Q: Which surface of the target does this minibinder cover? The target is a DUF218 domain-containing protein from Mollusca.

Target sequence: MQMDAAQTIWNYMIMGHELKKSDVILVLGNHDIRTAEYASELYLKGLGDWLMFSGKVGSLTKGKWNKPEAEIFRDVALNQGVPEGKIILESEATNTGENIRFSYNKLLSLGIHAENFILVQTPYMERRSYATFKKQWKGSDLINVYVTSPEIGLRDYPNSDIGTLEDIITVMLGCLQRILTYPQKGYQIYQEVPNEVQNAFQYLVNCKTFNNYLLHNS

Starting binder, 70 residues: MSKEELFRQQLEMFANGDPEASAFLVRNFTDEELQSFLNGLFDDEFPDAKRFPEEYKGLTLEELRRRLRR

Predicted starting complex, target first:
Amino acid sequence: MQMDAAQTIWNYMIMGHELKKSDVILVLGNHDIRTAEYASELYLKGLGDWLMFSGKVGSLTKGKWNKPEAEIFRDVALNQGVPEGKIILESEATNTGENIRFSYNKLLSLGIHAENFILVQTPYMERRSYATFKKQWKGSDLINVYVTSPEIGLRDYPNSDIGTLEDIITVMLGCLQRILTYPQKGYQIYQEVPNEVQNAFQYLVNCKTFNNYLLHNS
Amino acid sequence: MSKEELFRQQLEMFANGDPEASAFLVRNFTDEELQSFLNGLFDDEFPDAKRFPEEYKGLTLEELRRRLRR
Repeated sequence: MQMDAAQTIWNYMIMGHELKKSDVILVLGNHDIRTAEYASELYLKGLGDWLMFSGKVGSLTKGKWNKPEAEIFRDVALNQGVPEGKIILESEATNTGENIRFSYNKLLSLGIHAENFILVQTPYMERRSYATFKKQWKGSDLINVYVTSPEIGLRDYPNSDIGTLEDIITVMLGCLQRILTYPQKGYQIYQEVPNEVQNAFQYLVNCKTFNNYLLHNS
Repeated sequence: MSKEELFRQQLEMFANGDPEASAFLVRNFTDEELQSFLNGLFDDEFPDAKRFPEEYKGLTLEELRRRLRR
């Protein structure tokens, strides 16, 4: 069934990390303001010394807002009561690799030393975000990173702001394809993909309705 | 060169005003190929410098075809 295959991939993409108090809660820009709401709650619970938003524009936010993703997310955090002096912005990144590299440079320029991170993204971007951080953050072997996302299940994730279940599955297939292919390009660390997840991916690809975000096979 | 590299080359020439690049793009690629190449145009984790205007990020196949018809 399409839903069973989608759920299999969704469960794989969510890493299930237990969060620990960290130096920085780093939010990677995306199209879903629930990400900023969730990260703000984590900050207000005391899970980070800093709340950081990274992102200018990406494929899913082109034309959505009239200012950078990071500024949109900061406005959400301010409305929830996060002090402005505790918010760090990185407003130039346009992809996940840039989110990581530009955030590293921003913290360095501010003289903020951070060894523990909570990384926040959409649920199906947890595993990609983790893999990209571990590969591209300088000195990541000395860094503890815990990845998380809004606690929303696959069936409840679609809404009028971010799209239908079909839209979600379409983006999620693209994310999984990149997990499978990007380590060879040096963009991510390798992560094992169980056979049942690979079979679910192939099943949904063969449906033909979820392929709009796939990269070209060489 | 690969089909994807050829696509990128011709799209860059089109963006710079080459009068034959639009005809080449229309003639030499299927819709499925064009969509998959657009998906890789800015690569979500690509570390290299960008070669295209940001307005091309997230460009749909329908929008690309509209631009090529001019």

A: It covers three target patches: a loop carrying K56 and K62, a site lined by T96, G97, R128, Y182 and Y187, and the tail from N212 to H216. The binder's third helix lies along the tail, and the loop after it reaches the other two patches. Every structure and outcome here is computed, and none rests on a binding measurement.

Q: Call the best design so far the template. What happens when the starting binder takes S36A and F46D?

A: Binder S36 hydrogen-bonds to target H216, and F46 rests against target Y187. The design ranks higher and becomes the template. A36 keeps the contact without the hydrogen bond, D46 still meets Y187, and binder P47 gains target R101, although backbone bonds to target K62 disappear. An acid may suit this arginine-bearing region, but neither replacement can be credited alone.

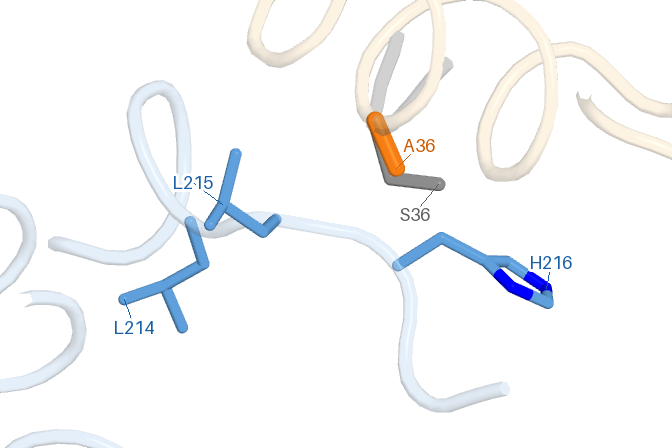
S36A beside target L214, L215 and H216, with the old side chain gray, the new one orange and target residues blue. These views use one predicted model apiece and draw its polar contacts as dashes; some don't hold up in repeat predictions, and the text doesn't count them.

Q: What about Q35T, D43N and D46L together?

A: On the third helix, Q35 grazes target N212, and D43 grazes target N95 and Y182. In the loop, D46 lies against target Y187. This is a far poorer predicted binder, with no reliable placement on the target. Removing two acids may be responsible, though the replacements cannot be separated.

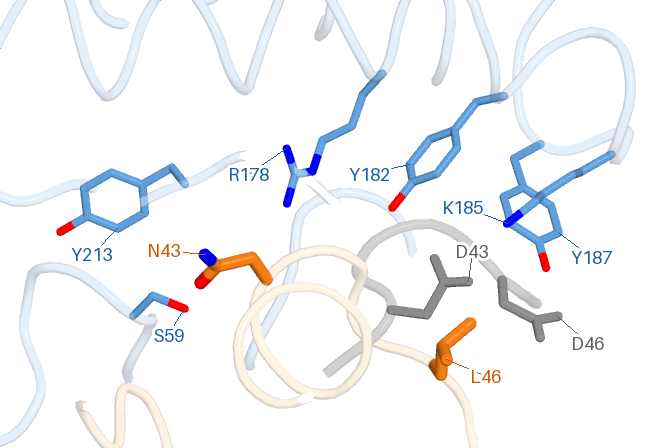
D43N and D46L overlaid on the template's pose, near target R178, Y182 and Y187.

Q: And D44Q alone?

A: Loop residue D44 only brushes target N95 and Y182. Predicted affinity decreases. Q44 makes a backbone hydrogen bond to N95, and binder E55 regains one to target K62, so the contacts do not explain the drop. The lost negative charge may matter at longer range.

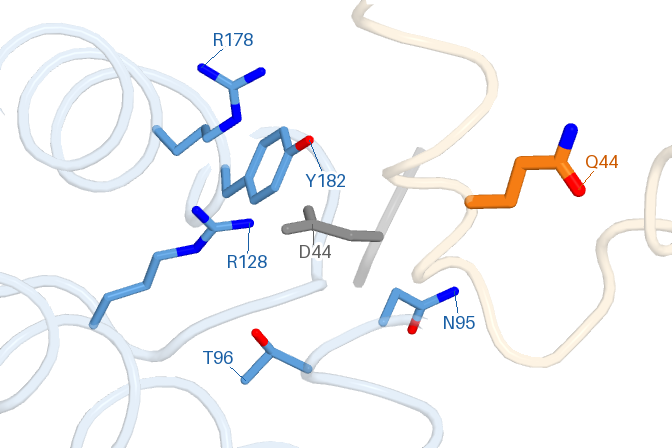
D44Q near target N95, R128, R178 and Y182.

Q: How does E33Q fare?

A: E33, on the third helix, has marginal contact with target H216. The replacement is predicted to impair binding. Q33 finds no lasting partner on the target, and with so little contact lost, charge is again a possible cause.

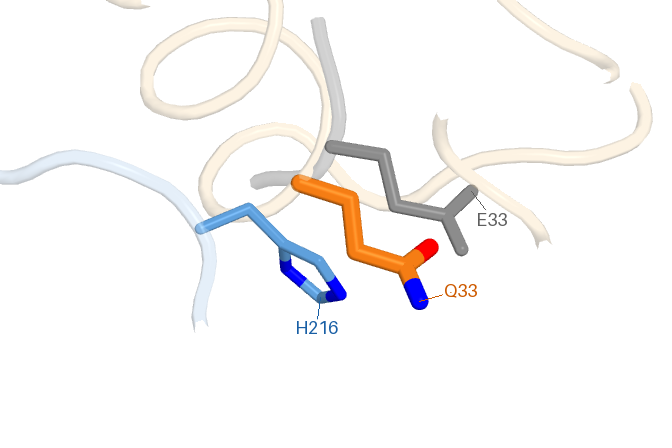
E33Q beside target H216.

Q: What does E45H do?

A: Loop residue E45 forms a salt bridge with target R128, hydrogen-bonds to T132 and Q188, lies against Y182 and Y187, and bonds to Q136 through its backbone. The design ranks lower. H45 only skims target N95, R101 and Y187. Histidine, being mostly neutral, probably cannot stand in for a carboxylate paired with arginine.

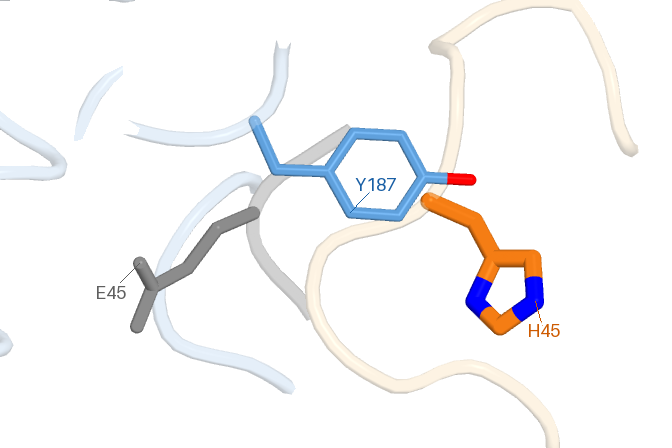
E45H near target Y187, with the template overlaid on the new pose.

Q: What about reversing a charge with K57D?

A: Binder K57, further along the loop, touches target G58 and hydrogen-bonds to the backbone of target T94. Predicted affinity increases greatly, and this becomes the template. D57 forms a salt bridge with target K56, bonds through its backbone to K62 and rests on T94. Binder N39 also gains a bond to the backbone of target Y213. The likely reason is that a lysine near two target lysines is repelled, whereas aspartate is attracted.

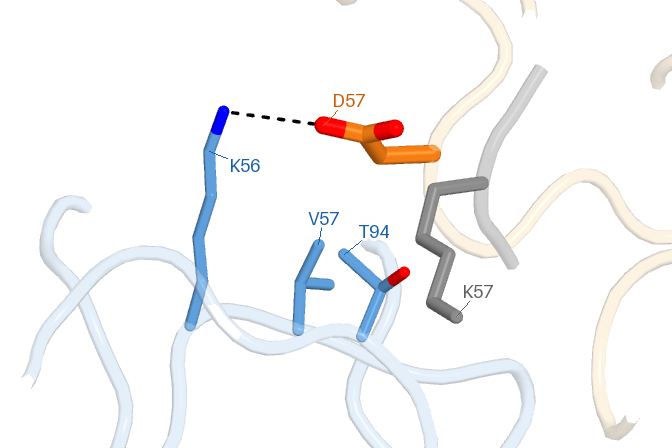
K57D near target K56, V57 and T94, with the earlier binder overlaid on the new pose.

Q: Suppose that template takes A36S, F42N and E63D?

A: A36 sits against target H216, F42 grazes target T94 and N95, and E63, on the fourth helix, pairs with target K62. The result is a better predicted binder, so all three replacements enter the template. S36 restores the hydrogen bond to H216, N42 remains peripheral, and D63 gives up the salt bridge. Binder N39 adds contact with target L214, while E45 trades target T132 and Q188 for a backbone bond to R101. The restored bond at S36 may help, but its share is unknown, and an earlier design improves while losing it.

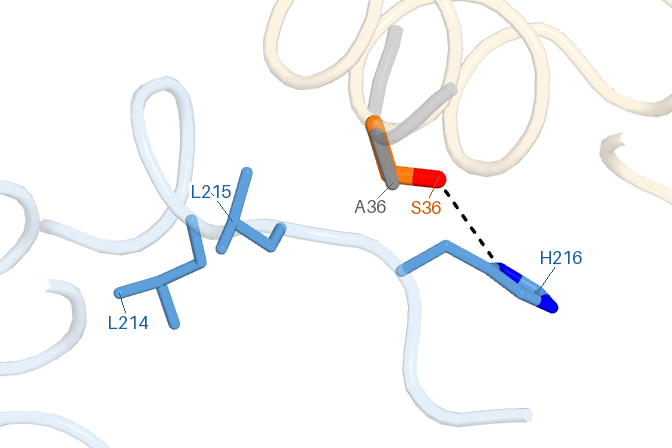
A36S beside target L214, L215 and H216.

Q: How does E45Y compare?

A: E45 now nestles among target T96, G97, Y182 and Y187, pairing with R128 and hydrogen-bonding to Q136. The design ranks far lower. Y45 occupies much the same site and even hydrogen-bonds to R128, but the salt bridge is gone, as is the bond from binder S36 to target H216. Filling the site apparently does not make up for the charge.

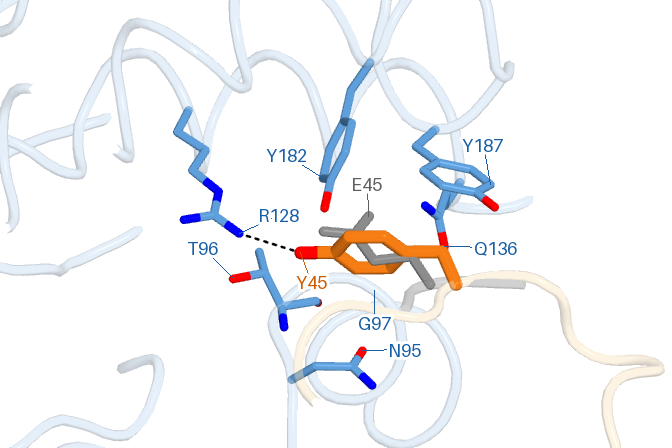
E45Y among target T96, G97, R128, Y182 and Y187.

Q: And D43G with E54D?

A: In this template, D43 forms salt bridges with target R128 and R178, and loop residue E54 forms one with target K56. Predicted affinity decreases sharply, and no trustworthy arrangement of the complex emerges. Glycine removes a charge and may loosen the helix, while the shorter aspartate may reach K56 less well. Either could contribute.

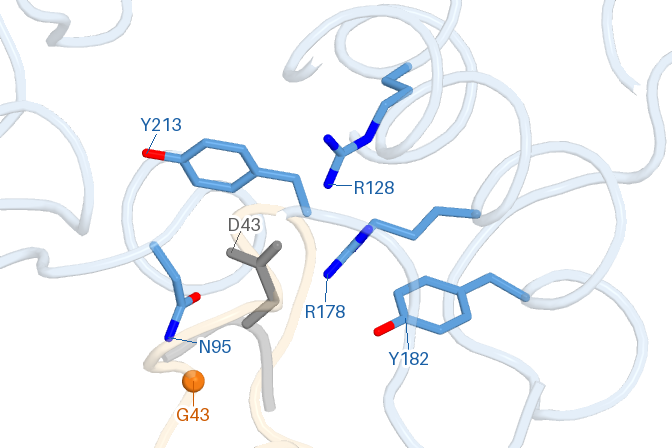
D43G near target R128, R178 and Y182.

Q: What comes of S36H with D43Q?

A: S36 hydrogen-bonds to target H216, and D43 engages the two target arginines. The pair is predicted to impair binding severely, leaving the binder's position uncertain. Glutamine cannot form those salt bridges, and histidine may crowd the target's tail. Every design that removes D43 falls steeply, which suggests the acid matters, although it never changes alone.

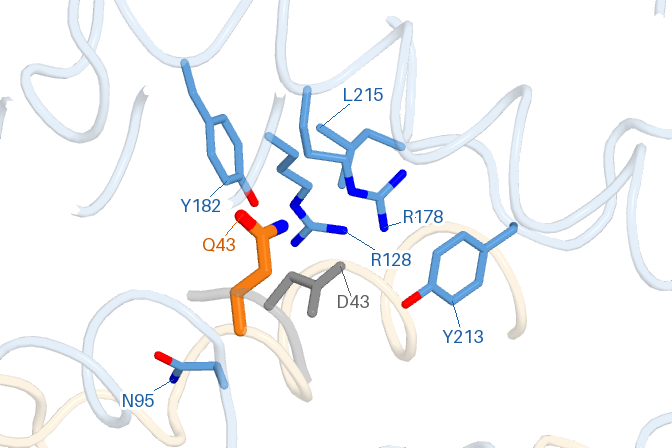
D43Q overlaid on the template's pose, near target R128, R178 and Y182.

Q: What happens with E45R?

A: E45 pairs with target R128 beside the two target tyrosines. This is a much poorer predicted binder. R45 loses those contacts and forms a salt bridge with target E98 instead. Repulsion from R128 probably turns it away, and the new pairing seems a poor exchange for an enclosed site.

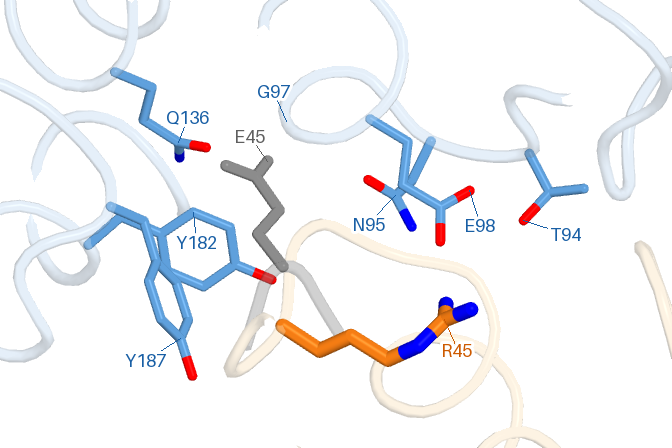
E45R near target G97, E98, Y182 and Y187.

Q: And E45W combined with T60E?

A: E45 holds the R128 site on the target, while binder loop residue T60 leans on target K62. The design ranks far lower, with no dependable geometry from which to read contacts. Tryptophan is bulky and uncharged, so the result fits the other replacements of E45, but a cost from T60E cannot be excluded.

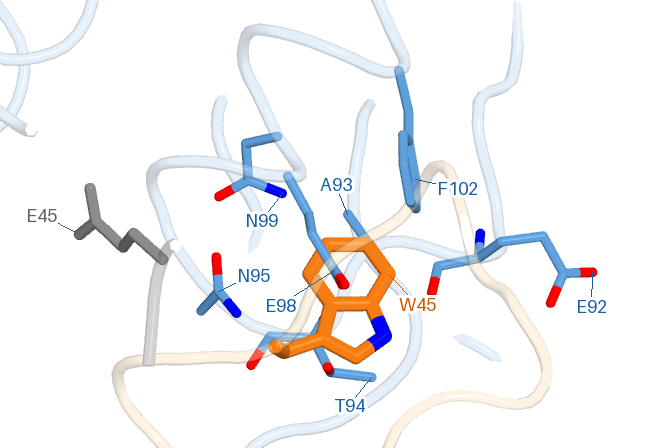
E45W overlaid on the template's pose, near target T94, N95, E98 and F102.

Q: What about F37M, E55Q and D57F?

A: Helix residue F37 touches target H216, the backbone of E55 bonds to target K62, and D57 pairs with target K56. Predicted affinity decreases greatly. M37 has no stable contact, Q55 only brushes K62, and F57 lies against target V57, G58, K62 and T94 without a salt bridge. This lysine-bearing loop plausibly prefers an acid to a hydrophobic ring, though all three replacements may share the blame.

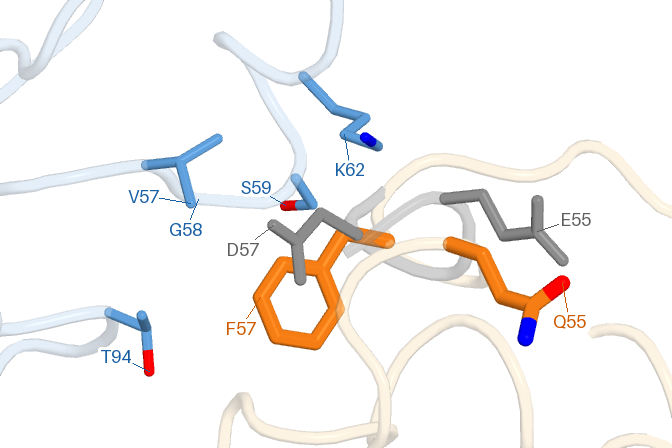
D57F and E55Q near target V57, G58, K62 and T94, with the template overlaid on the new pose.

Q: How do D44N and E45M fare together?

A: The backbone of D44 bonds to target N95, and E45 has its salt bridge to target R128. They give a far poorer predicted binder, whose docking is unresolved. Both new side chains are roughly the size of the old ones but neutral, which points to lost charge more than to crowding.

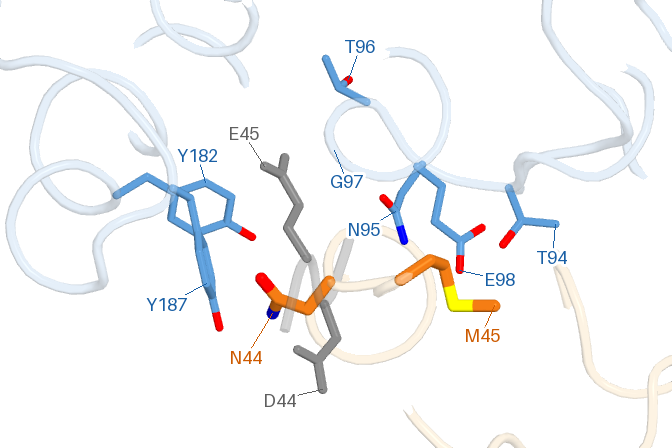
E45M and D44N overlaid on the template's pose, near target N95, T96, Y182 and Y187.

Q: What do D46Q and P47K do?

A: D46 rests on target Y187 and bonds to it through the backbone, while P47 contacts target R101. The replacements are predicted to impair binding heavily, and the complex cannot be modelled with confidence. Losing proline may slacken the loop that presents binder E45, and lysine may be repelled by R101. The lost acid could also count.

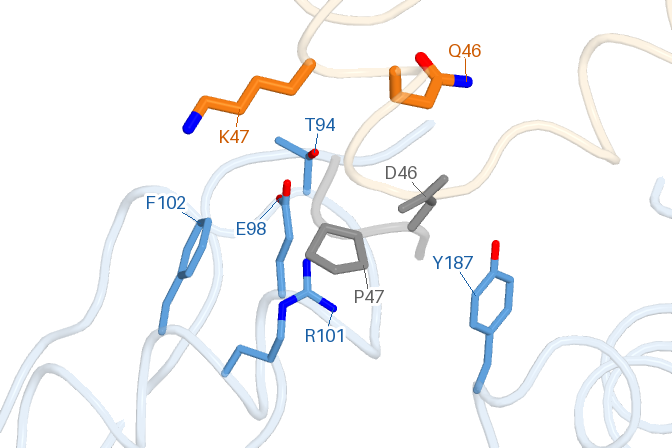
D46Q and P47K overlaid on the template's pose, near target E98, R101 and Y187.

Q: And E45F with D46F?

A: Both original acids touch target Y187, and E45 also pairs with target R128. The design ranks far lower and has no well-defined binding mode. Aromatic rings might seem suited to a site with two tyrosines, but they probably leave R128 without an important charged partner.

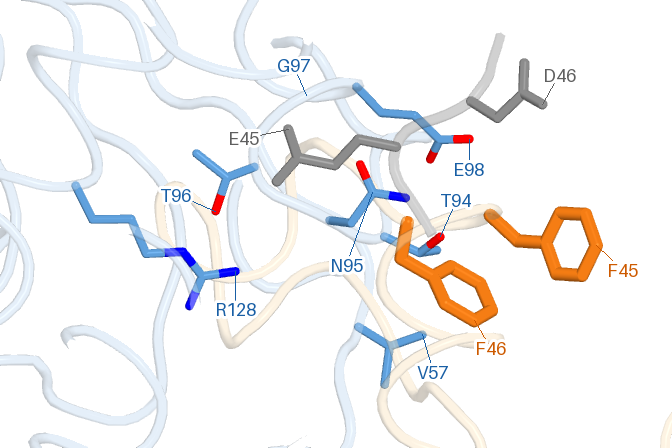
E45F and D46F overlaid on the template's pose, near target T96, G97, E98 and R128.

Q: Which design ranks highest overall?

A: The template carrying F42N, F46D, K57D and E63D, with position 36 back to serine. It is a far better predicted binder than the start, and its interface is modelled with confidence.

Its sequence: MSKEELFRQQLEMFANGDPEASAFLVRNFTDEELQSFLNGLNDDEDPDAKRFPEEYDGLTLEDLRRRLRR

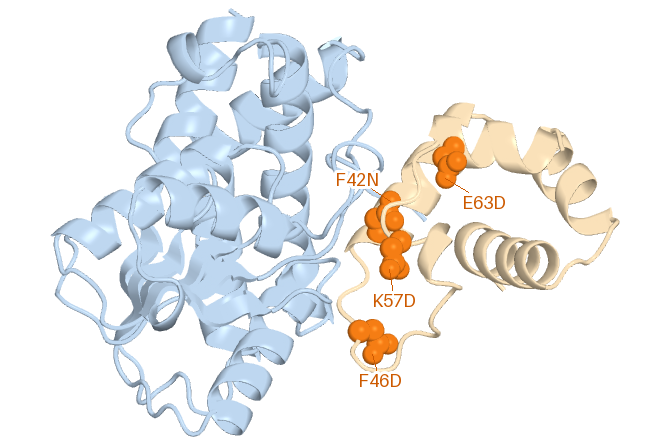
The whole final complex, with the target pale blue, the binder pale orange and side chains that differ from the start as orange spheres.

Q: What does this target want from a binder?

A: The predictions favor acids facing its basic residues. The clearest cases are glutamate at binder position 45, reaching target R128 beside Y182 and Y187, and aspartate at binder position 57, pairing with target K56. Support for binder D43, D46, P47 and E54 comes only from combined replacements, while single ones favor keeping the peripheral acids E33 and D44.

Along the target's tail, the models place a small side chain at binder position 36 and phenylalanine at 37 against H216. Binder N39 hydrogen-bonds to the tail's backbone, though no design tests it.

The predictions disfavor positive charge at binder positions 45 and 57, neutral substitutes for the acids at 43 to 46, and hydrophobic bulk in place of a salt bridge.